Side-chain replacements in an antibody Fv modelled against a DUF1027 protein

The target is a DUF1027 domain-containing protein from Mycoplasmatota, possibly a single domain of it, with the sequence: MIIETQFGNFTLIDQTKDAFDIVKFQERYVPETFDKYDYIVGDVASDLLRIKGFFDNTKEKRNLKTIPDYINETCNFACGYFILKRIK

The starting binder is an antibody Fv with these heavy-chain and light-chain variable domains: VH: EVQLVESGGGLVKPGGSLRLSCAASGFTFSNAQMNWVRQAPGKGLEWVGRIKSKADSYPTDYAAPVKGRFTISRDDSKNTLYLQMNSLKSEDTAVYYCTTFAFSPSSSRSSYYWGQGTLVTVSS VL: QSVLTQPPSVSGAPGQRVTISCTGSSSNIGGANLVYWYQQLPGTAPKLIIYGNNGRPSGVPDRFSASKSGPSASLAITGLQAEDEADYYCQSLDLSLDGIRVFGTGTKVTVL

Here is the predicted structure of the unmutated complex.
């Protein structure tokens, strides 16, 4: 599913519990932090969104291969999450 | 509505010091990266530096002409950004703006917001 | 340090179209996802008129438009009006410098 935003377009690769909300995403997005990342992963617990950026390049510390471990460490069964991939 | 208000500008002699403040409202200040941008009279916009948010533990970056002389800090409990300027030079004469990218709840959109600027004049 | 290059000035008669180029590199416009444009009226702070390459904030007329291709971006003003006389700046992020803001050199638009 393609998500059109004022920050560009994304593919919604995965989500649980309808975690993606465009308004909450806009509240957290800072171009200087997130424009450089290829993936944006969000987790939502108790109606609070947190987002983290990840690179496609596996030489970077936070990269696409580290997304599953990040989700497992930060998102329990009550937490929803989403994964966005930037369309370039 | 999102507002940024700079203060603390004025006339200062070369070698002097000055501290600017930027009062913020209408957005979640602790989520924002804050920037200082300056504009010398009749010249273009020049990025001065930034401070990242609480989530990144507040790292700072500076443009080469000001590195080592200027210090950016913030107080999230007061929604205030600061610029400490030391060892001022005539080429530091400019209008100083604070600026950020912020989400406006009233518009449901994000934008780059700017204050009105505060004038710093470095002259003997 | 990276700088985005703009023509120093452009001019047009009322009702005409003018364009302003903004040229960068692969580390900023070419690599950055977004280019922003500001209008600065004399004695005022810059005002955002284009976000996200071609988005317009509320209250900005649709005669302002923008596009991006590779390391370059362009602002177009159609139906030029006297109130459009101002300085215009592009902005990108420099990804090689951890997303710092990079501004264009500025373009003065004169309405003849």
């Amino acid at each position: 599913m393609i998500i059109e935003t004022q920050f560009g377009n994304f593919t919604l690769i995965d989500q649980t519990k309808d975690a993606f909300d465009i308004v909450k995403f806009q509240e957290r997005y800072v171009p200087e932090t997130f424009d450089k990342y290829d993936y944006i992963v969000g987790d939502v617990a108790s109606d609070l969104l947190r987002i983290k950026g990840f690179f496609d390049n596996t030489k970077e510390k936070r990269n696409l291969k580290t997304i599953p471990d990040y989700i497992n460490e930060t998102c329990n069964f009550a937490c929803g999450y989403f994964i966005l991939k930037r369309i370039k | 509505e999102v507002q940024l208000v700079e203060s603390g500008g004025g006339l200062v002699k070369p070698g002097g010091s000055l501290r600017l403040s930027c009062a913020a409202s209408g957005f979640t200040f602790s989520n924002a990266q804050m920037n200082w941008v300056r504009q010398a009279p009749g010249k273009g916009l020049e990025w001065v530096g930034r401070i990242k948010s609480k989530a990144d533990s507040y790292p700072t970056d500076y443009a080469a002409p000001v590195k080592g002389r200027f210090t950016i800090s913030r107080d999230d409990s007061k929604n205030t950004l600061y610029l400490q300027m030391n060892s001022l030079k005539s080429e530091d004469t400019a209008v100083y703006y604070c600026t950020t990218f912020a989400f406006s709840p009233s518009s449901s959109r994000s934008s780059y917001y700017w204050g009105q600027g505060t004038l710093v004049t470095v002259s003997s | 340090q990276s700088v985005l290059t703009q023509p120093p000035s452009v001019s047009g008669a009322p009702g005409q179209r003018v364009t302003i180029s903004c040229t960068g590199s692969s580390s900023n416009i070419g690599g950055a996802n977004l280019v922003y444009w500001y209008q600065q009226l004399p004695g005022t702070a810059p005002k955002l008129i284009i976000y996200g390459n071609n988005g317009r904030p509320s209250g900005v007329p649709d005669r302002f438009s923008a596009s991006k291709s590779g390391p370059s971006a362009s602002l177009a003003i159609t139906g030029l009006q006297a109130e459009d006389e101002a300085d215009y700046y592009c902005q990108s992020l420099d990804l090689s410098l951890d997303g710092i803001r990079v501004f264009g050199t500025g373009t003065k638009v004169t309405v003849l």

Residues are numbered sequentially along each chain, not by an antibody convention. The site on the target combines helical residues (Val23, Gln26, Glu27, Pro31, Glu32 and Asp35) with a loop running from Thr5 to Gly8, further loop residues including Tyr29, Val30, Lys36, Tyr37 and Lys88, and strand residues such as Arg86. The starting Fv meets it chiefly through heavy-chain CDR-H1 and CDR-H3 and light-chain CDR-L1 and CDR-L3.

All structures and outcomes described here are computed, and none has been measured in an experiment. Each variant is compared with the baseline, the best design up to that point, which is initially the starting Fv.

Heavy-chain N31W scores far below the baseline. The original Asn31, in CDR-H1, hydrogen-bonds to target Arg28. Tryptophan exchanges that small amide for a bulky indole, and the complex can no longer be modelled reliably. The ring may be too large for this position, but without a dependable structure that remains an inference.

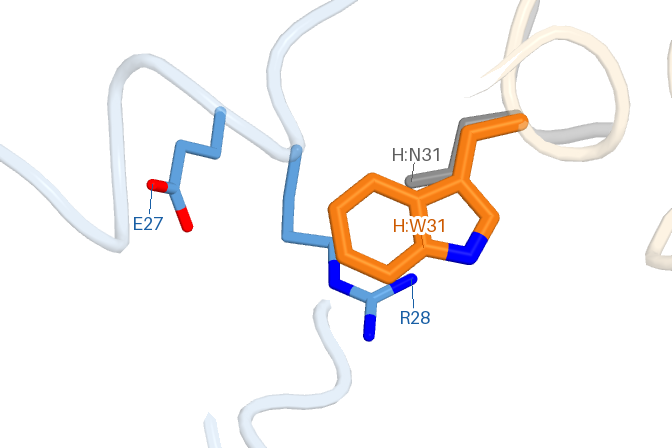
Heavy-chain N31W is laid onto the earlier design's pose near target Glu27 and Arg28, with the old side chain gray, the new one orange and target residues blue, as in all close-ups. Each close-up shows one of several predicted models, with close polar atoms joined by dashes; only those that persist from model to model count as bonds in the text.

Heavy-chain S110F also underperforms in silico by a wide margin. Ser110, in CDR-H3, rests against target Phe7, hydrogen-bonds through its own backbone to target Gln6, and bonds to the backbone of target Gln26. With phenylalanine, the placement of the Fv becomes uncertain. A large ring with no hydroxyl probably suits neither the space nor the polar partners here.

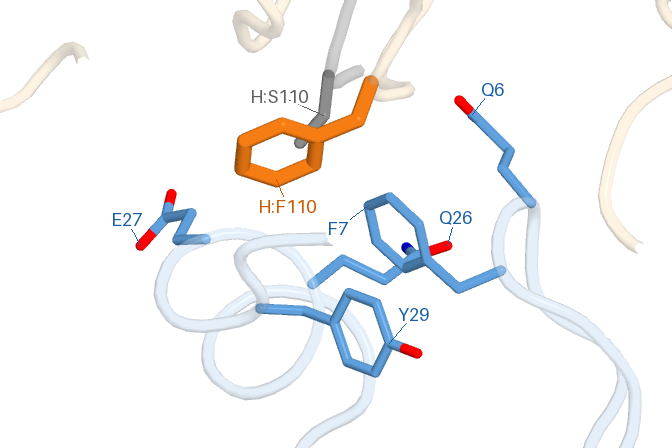
Heavy-chain S110F is shown with target Gln6, Phe7, Gln26, Glu27 and Tyr29.

Heavy-chain S108D scores level with the baseline. Serine and aspartate alike only graze target Gln26 from this CDR-H3 position, so the added negative charge appears to meet little that could reward or penalize it. Serine is retained.

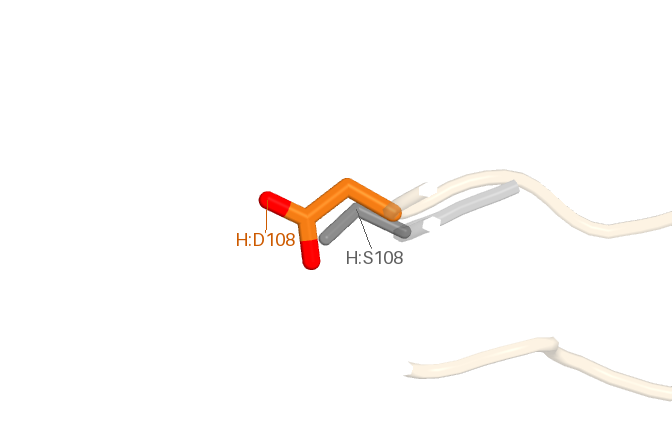
Heavy-chain S108D is shown with no target residue close enough to be drawn.

With heavy-chain N31K, the design scores below the baseline. The asparagine that bonds to target Arg28 gives way to a longer, positively charged side chain, and no trustworthy arrangement of the complex emerges. Repulsion from the arginine could contribute, although it cannot account for the larger loss with tryptophan. A preference for a compact residue would fit both results.

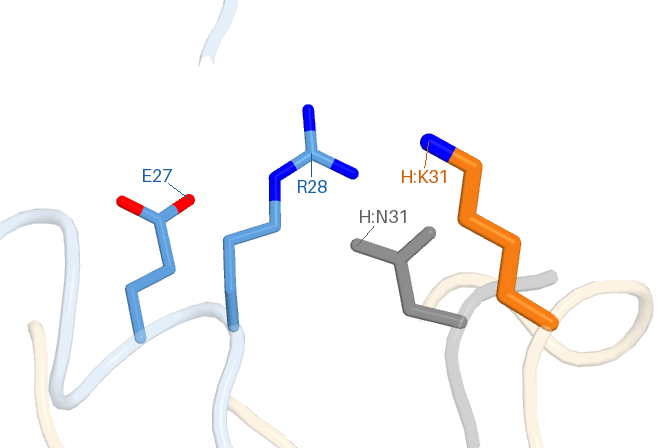
Heavy-chain N31K is shown beside target Glu27 and Arg28.

Light-chain L93Y leaves the standing of the design essentially unchanged. In CDR-L3, tyrosine covers target Pro31, Glu32 and Asp35 just as leucine does. Elsewhere, the backbones of heavy-chain Ser108 and Ser110 gain hydrogen bonds to target Gln26, while the Ser110 backbone releases target Gln6 and heavy-chain Asn31 releases target Arg28. Light-chain Leu34 trades its contact with target Phe7 for one with Arg86. These shifts bring no net benefit, and Leu93 stays.

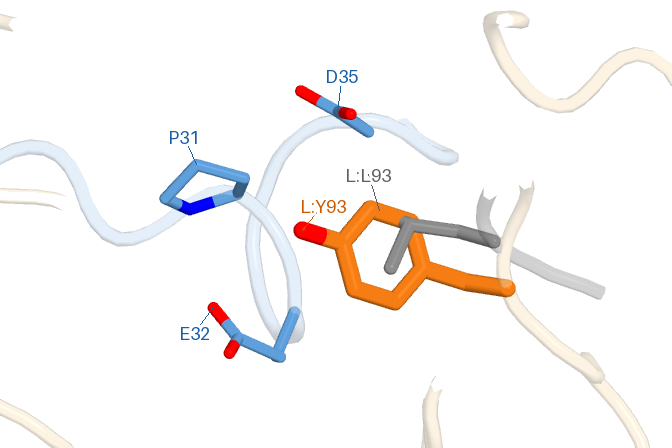
Light-chain L93Y is shown against target Pro31, Glu32 and Asp35.

A steep drop below the baseline follows heavy-chain F103Q. Phe103, in CDR-H3, lies on a helical patch formed by target Val23, Gln26 and Glu27, whereas the glutamine variant has no well-defined position on the target. Although the patch is partly polar, valine and the methylene groups of glutamine and glutamate can together form a nonpolar seat for a ring. A flexible amide is probably a poor substitute on that surface.

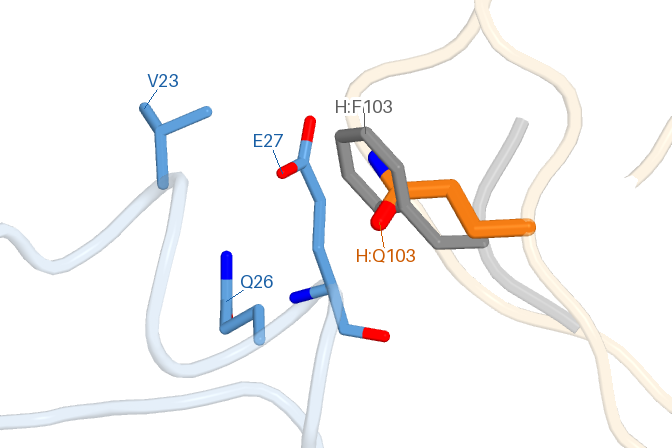
Heavy-chain F103Q is shown with target Val23, Gln26 and Glu27.

Heavy-chain F103E likewise scores far below the baseline. The ring that covers target Val23, Gln26 and Glu27 is again removed, and again the modelled complex is unreliable. A carboxylate near target Glu27 may be unfavorable, but neutral glutamine also fares very poorly, so the missing ring is the simpler common explanation.

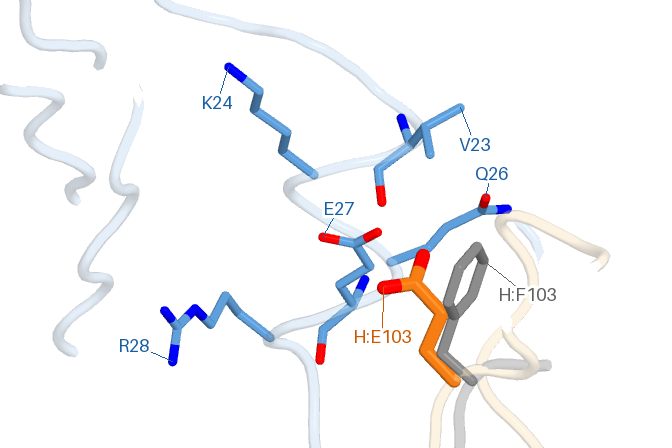
Heavy-chain F103E is laid onto the earlier design's pose near target Val23, Lys24, Gln26, Glu27 and Arg28.

Light-chain L34I outperforms the baseline in silico. In CDR-L1, leucine contacts target Phe7 and Asp35, while isoleucine in this model keeps only Phe7. The salt bridge from light-chain Arg101 to target Glu32 also disappears. These losses do not explain the gain, though branching closer to the backbone may seat the loop better beside the target's ring. Ile34 is carried forward in the new baseline.

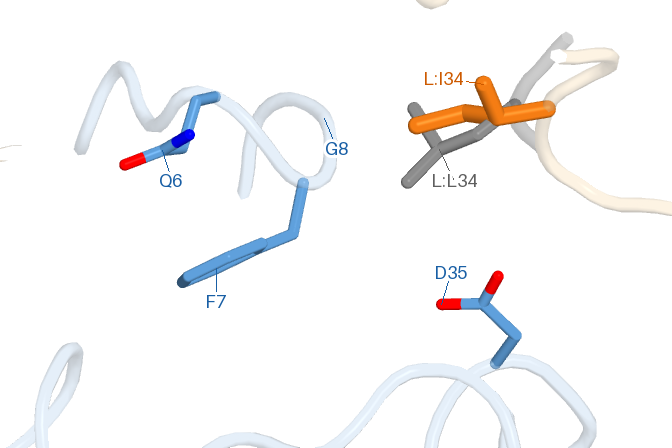
Light-chain L34I is shown with target Gln6, Phe7, Gly8 and Asp35.

Heavy-chain S110N scores below this baseline. Serine here contacts target Phe7 and makes a backbone hydrogen bond to target Gln6. Asparagine lacks that bond, but lies against target Gln6, Phe7 and Gln26 and bonds to the Gln26 backbone. Meanwhile, heavy-chain Tyr112 stops resting on target Glu32, and light-chain Asn33 switches its hydrogen bond from the backbone of target Phe7 to that of Asp35. Taken with the heavier penalty for phenylalanine, this suggests that the position has room only for a small side chain.

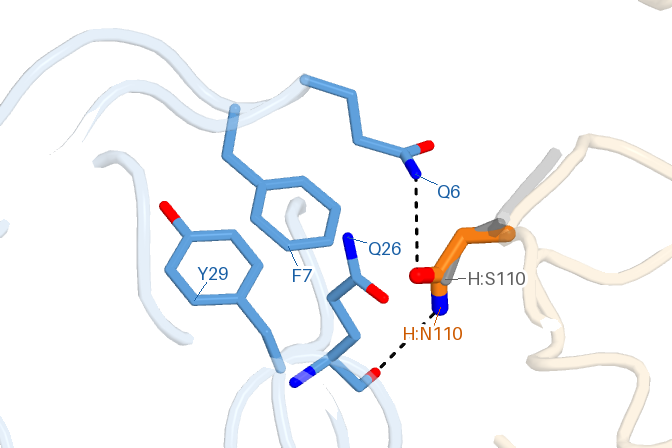
Heavy-chain S110N is shown among target Gln6, Phe7, Gln26 and Tyr29.

Heavy-chain R109K makes no appreciable difference. Both long, cationic side chains merely brush target Gln6 from CDR-H3, which suggests that the guanidinium group has no special role at the interface. The baseline keeps Arg109.

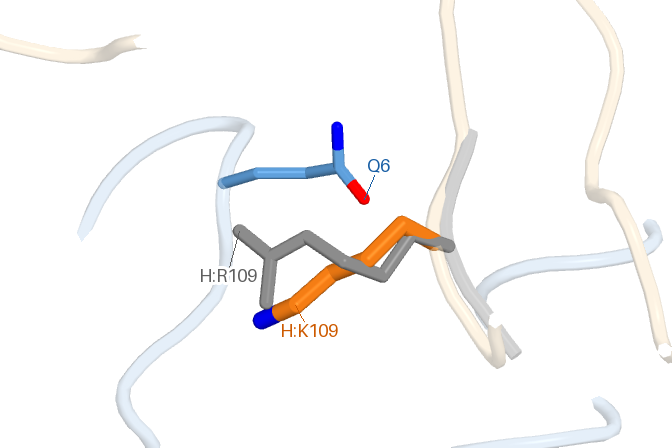
Heavy-chain R109K is shown near target Gln6.

Light-chain L95F scores above the baseline. Leucine at this CDR-L3 position contacts only target Lys36, whereas the broader phenyl ring also reaches Glu32 and Asp35, plausibly lying along the carbon portions of these charged residues. Light-chain Asn33 leaves the backbone of target Phe7 and hydrogen-bonds to the backbones of Asp35 and Tyr37, so the benefit may extend beyond the ring itself.

The variant also loses the contact of heavy-chain Tyr112 with target Glu32 and the bond from heavy-chain Asn31 to target Arg28. That bond is evidently dispensable here, so its loss alone is unlikely to explain the earlier results at position 31. Phe95 joins Ile34 in the baseline.

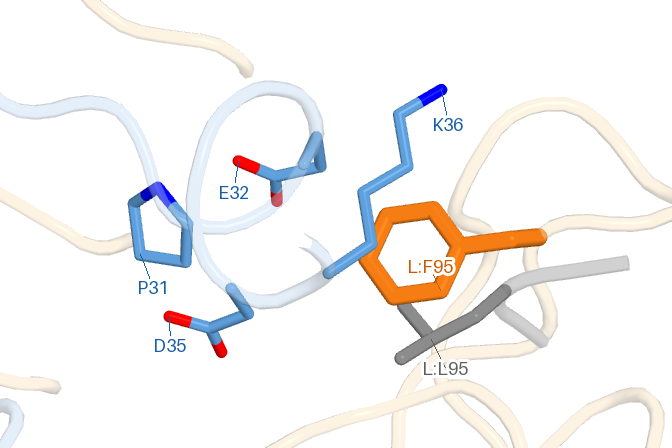
Light-chain L95F is shown with target Pro31, Glu32, Asp35 and Lys36.

The baseline is matched by light-chain N53G. Neither asparagine nor glycine makes a persistent contact with the target from this CDR-L2 position, consistent with the little effect of removing the side chain. The replacement is not kept.

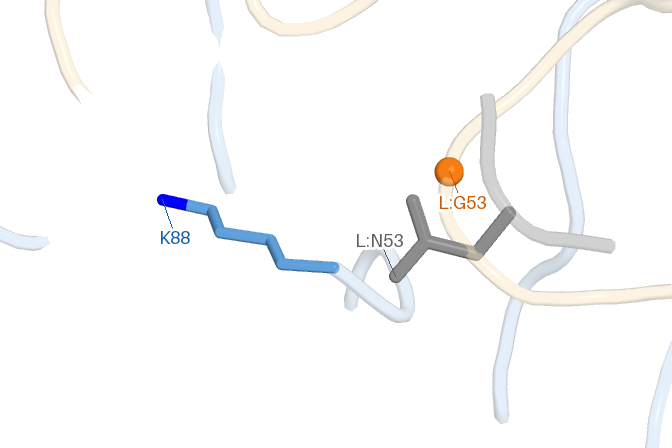
Light-chain N53G is shown with target Lys88.

Heavy-chain Q33L scores about the same as the baseline. In the starting complex, this CDR-H1 glutamine touches target Val30 and Glu32 and hydrogen-bonds to target Thr33, but in the current baseline it rests only on Glu32. Leucine reproduces that contact without extending it. Greater hydrophobicity alone seems to offer nothing, and the baseline is unchanged.

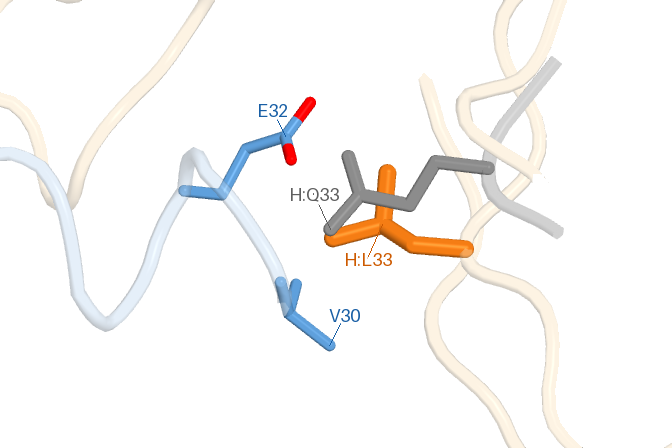
Heavy-chain Q33L is shown beside target Val30 and Glu32.

With heavy-chain F101V, the Fv underperforms in silico. Phe101, in CDR-H3, spans a hydrophobic group comprising target Phe7, Tyr29 and Pro31. The shorter valine still touches Phe7 and Pro31 but cannot reach Tyr29, and light-chain Ile34 loses its own contact with target Phe7. The salt bridge between light-chain Arg101 and target Glu32 returns without rescuing the variant. Filling this nonpolar region appears to matter more than that ion pair.

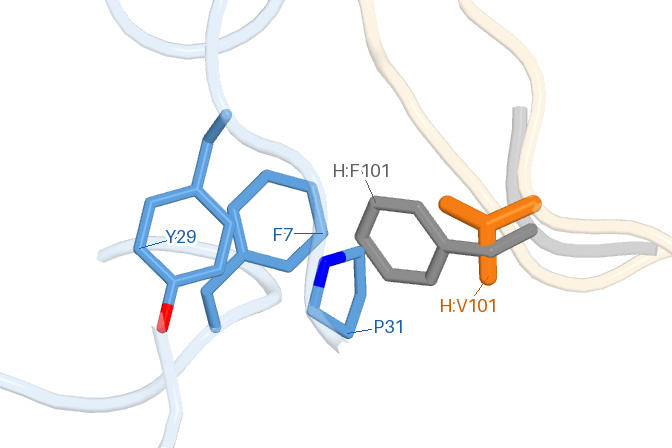
Heavy-chain F101V is shown against target Phe7, Tyr29 and Pro31.

Heavy-chain Q33Y lifts the design above the baseline. Tyrosine keeps glutamine's contact with target Glu32 and adds target Val30, while light-chain Pro57 comes to rest on target Gln6. Since leucine neither reaches Val30 nor improves the design, the length and flat face of the aromatic side chain are a plausible source of the gain. Tyr33 is carried forward with the light-chain replacements.

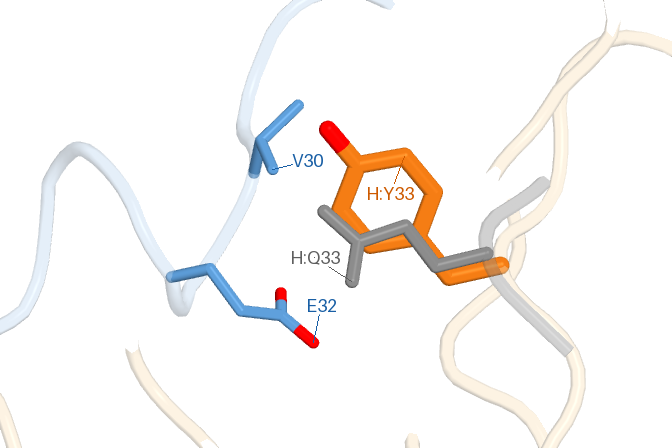
Heavy-chain Q33Y is shown with target Val30 and Glu32.

Heavy-chain F103P falls far below the new baseline. Of the patch that phenylalanine covers, proline touches only target Glu27, leaving Val23 and Gln26. Heavy-chain Phe101 also loses target Tyr29, and heavy-chain Ser110 gives up its hydrogen bonds with target Gln26 while gaining a backbone bond to Gln6. A new contact between light-chain Asn33 and target Asp35 does not compensate. Proline may distort CDR-H3, but what it shares with glutamine and glutamate is the absence of a broad aromatic face.

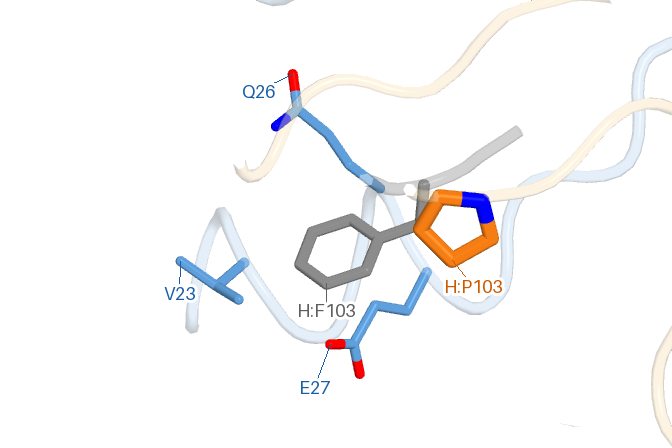
Heavy-chain F103P is shown with target Val23, Gln26 and Glu27.

Heavy-chain R109K, applied to this later baseline, again scores on a par with it. Arginine and lysine each make only glancing contact with target Gln6 and Gln26. Light-chain Pro57 loses its contact with target Gln6 at no evident cost, which suggests that this contact contributes little to the gain from heavy-chain Tyr33. Arginine remains.

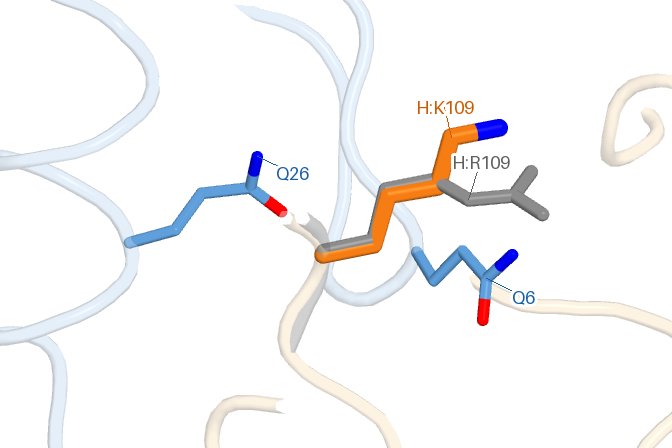
Heavy-chain R109K is shown near target Gln6 and Gln26.

Light-chain Y36G underperforms in silico by a large margin. Tyr36, in CDR-L1, lies against target Phe7 and Asp35 and hydrogen-bonds to Asp35, serving both a nonpolar and an acidic partner. Glycine maintains no contact, and the heavy chain shifts as well: Phe101 loses target Tyr29, and the backbones of Ser108 and Ser110 release target Gln26.

New heavy-chain interactions do form, with Tyr33 bonding to target Thr33, Arg50 pairing with target Glu32, and the Ser110 backbone bonding to target Gln6, but they do not offset the loss. The tyrosine probably helps position the whole interface, although this replacement cannot separate the role of its ring from that of its hydroxyl.

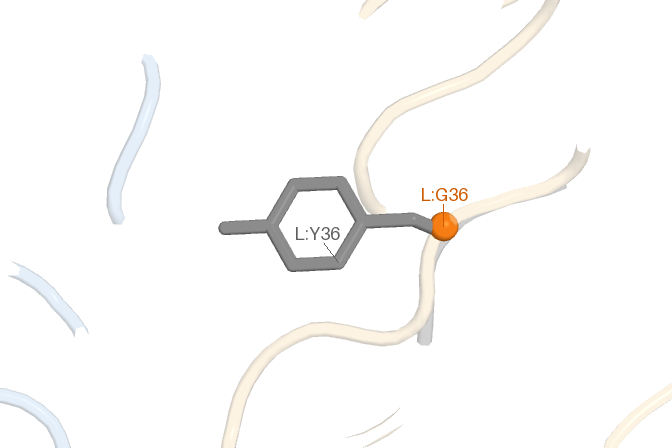
Light-chain Y36G is shown with the old binder laid onto the new pose and no target residue close enough to be drawn.

The best design overall carries light-chain L34I, light-chain L95F and heavy-chain Q33Y. It scores far above the starting Fv, and its interface is predicted with confidence. Its sequences are: VH: EVQLVESGGGLVKPGGSLRLSCAASGFTFSNAYMNWVRQAPGKGLEWVGRIKSKADSYPTDYAAPVKGRFTISRDDSKNTLYLQMNSLKSEDTAVYYCTTFAFSPSSSRSSYYWGQGTLVTVSS VL: QSVLTQPPSVSGAPGQRVTISCTGSSSNIGGANIVYWYQQLPGTAPKLIIYGNNGRPSGVPDRFSASKSGPSASLAITGLQAEDEADYYCQSLDFSLDGIRVFGTGTKVTVL

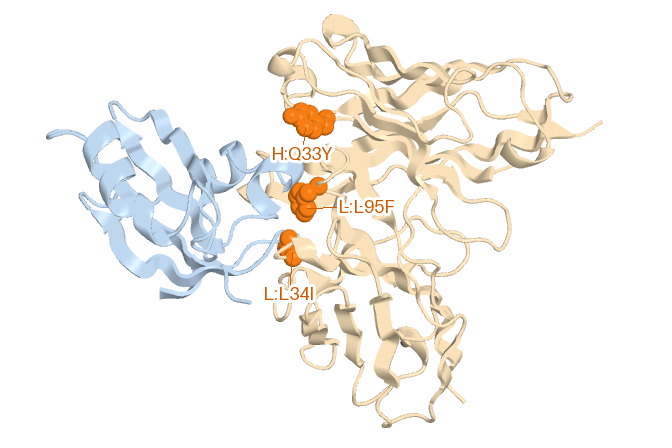
The whole final complex is shown with the target pale blue, the binder pale orange and the side chains that differ from the start as orange spheres.

Against this target, the predictions favor aromatic side chains spread across a surface of mixed character. In the heavy chain, they favor Phe103 on target Val23, Gln26 and Glu27, Phe101 on target Phe7, Tyr29 and Pro31, and Tyr33 on target Val30 and Glu32. In the light chain, they favor Tyr36 and the branched Ile34 at target Phe7 and Asp35, with Phe95 on target Asp35 and Lys36. Light-chain position 93 accepts either leucine or tyrosine over target Pro31, Glu32 and Asp35.

Small polar residues complete the modelled interface, notably heavy-chain Ser110, which hydrogen-bonds with target Gln26. Light-chain Asn33, bonding to the target backbone from Asp35 to Tyr37, and light-chain Tyr51, lying along target Thr5 to Gly8, also take part, though neither is tested by replacement.

The predictions disfavor removing the ring from heavy-chain Phe101, heavy-chain Phe103 or light-chain Tyr36, and enlarging heavy-chain Ser110 or Asn31. New salt bridges to target Glu32 do not make up for lost aromatic packing, and the replacements tried at peripheral positions (heavy-chain 108 and 109, light-chain 53) bring no predicted advantage.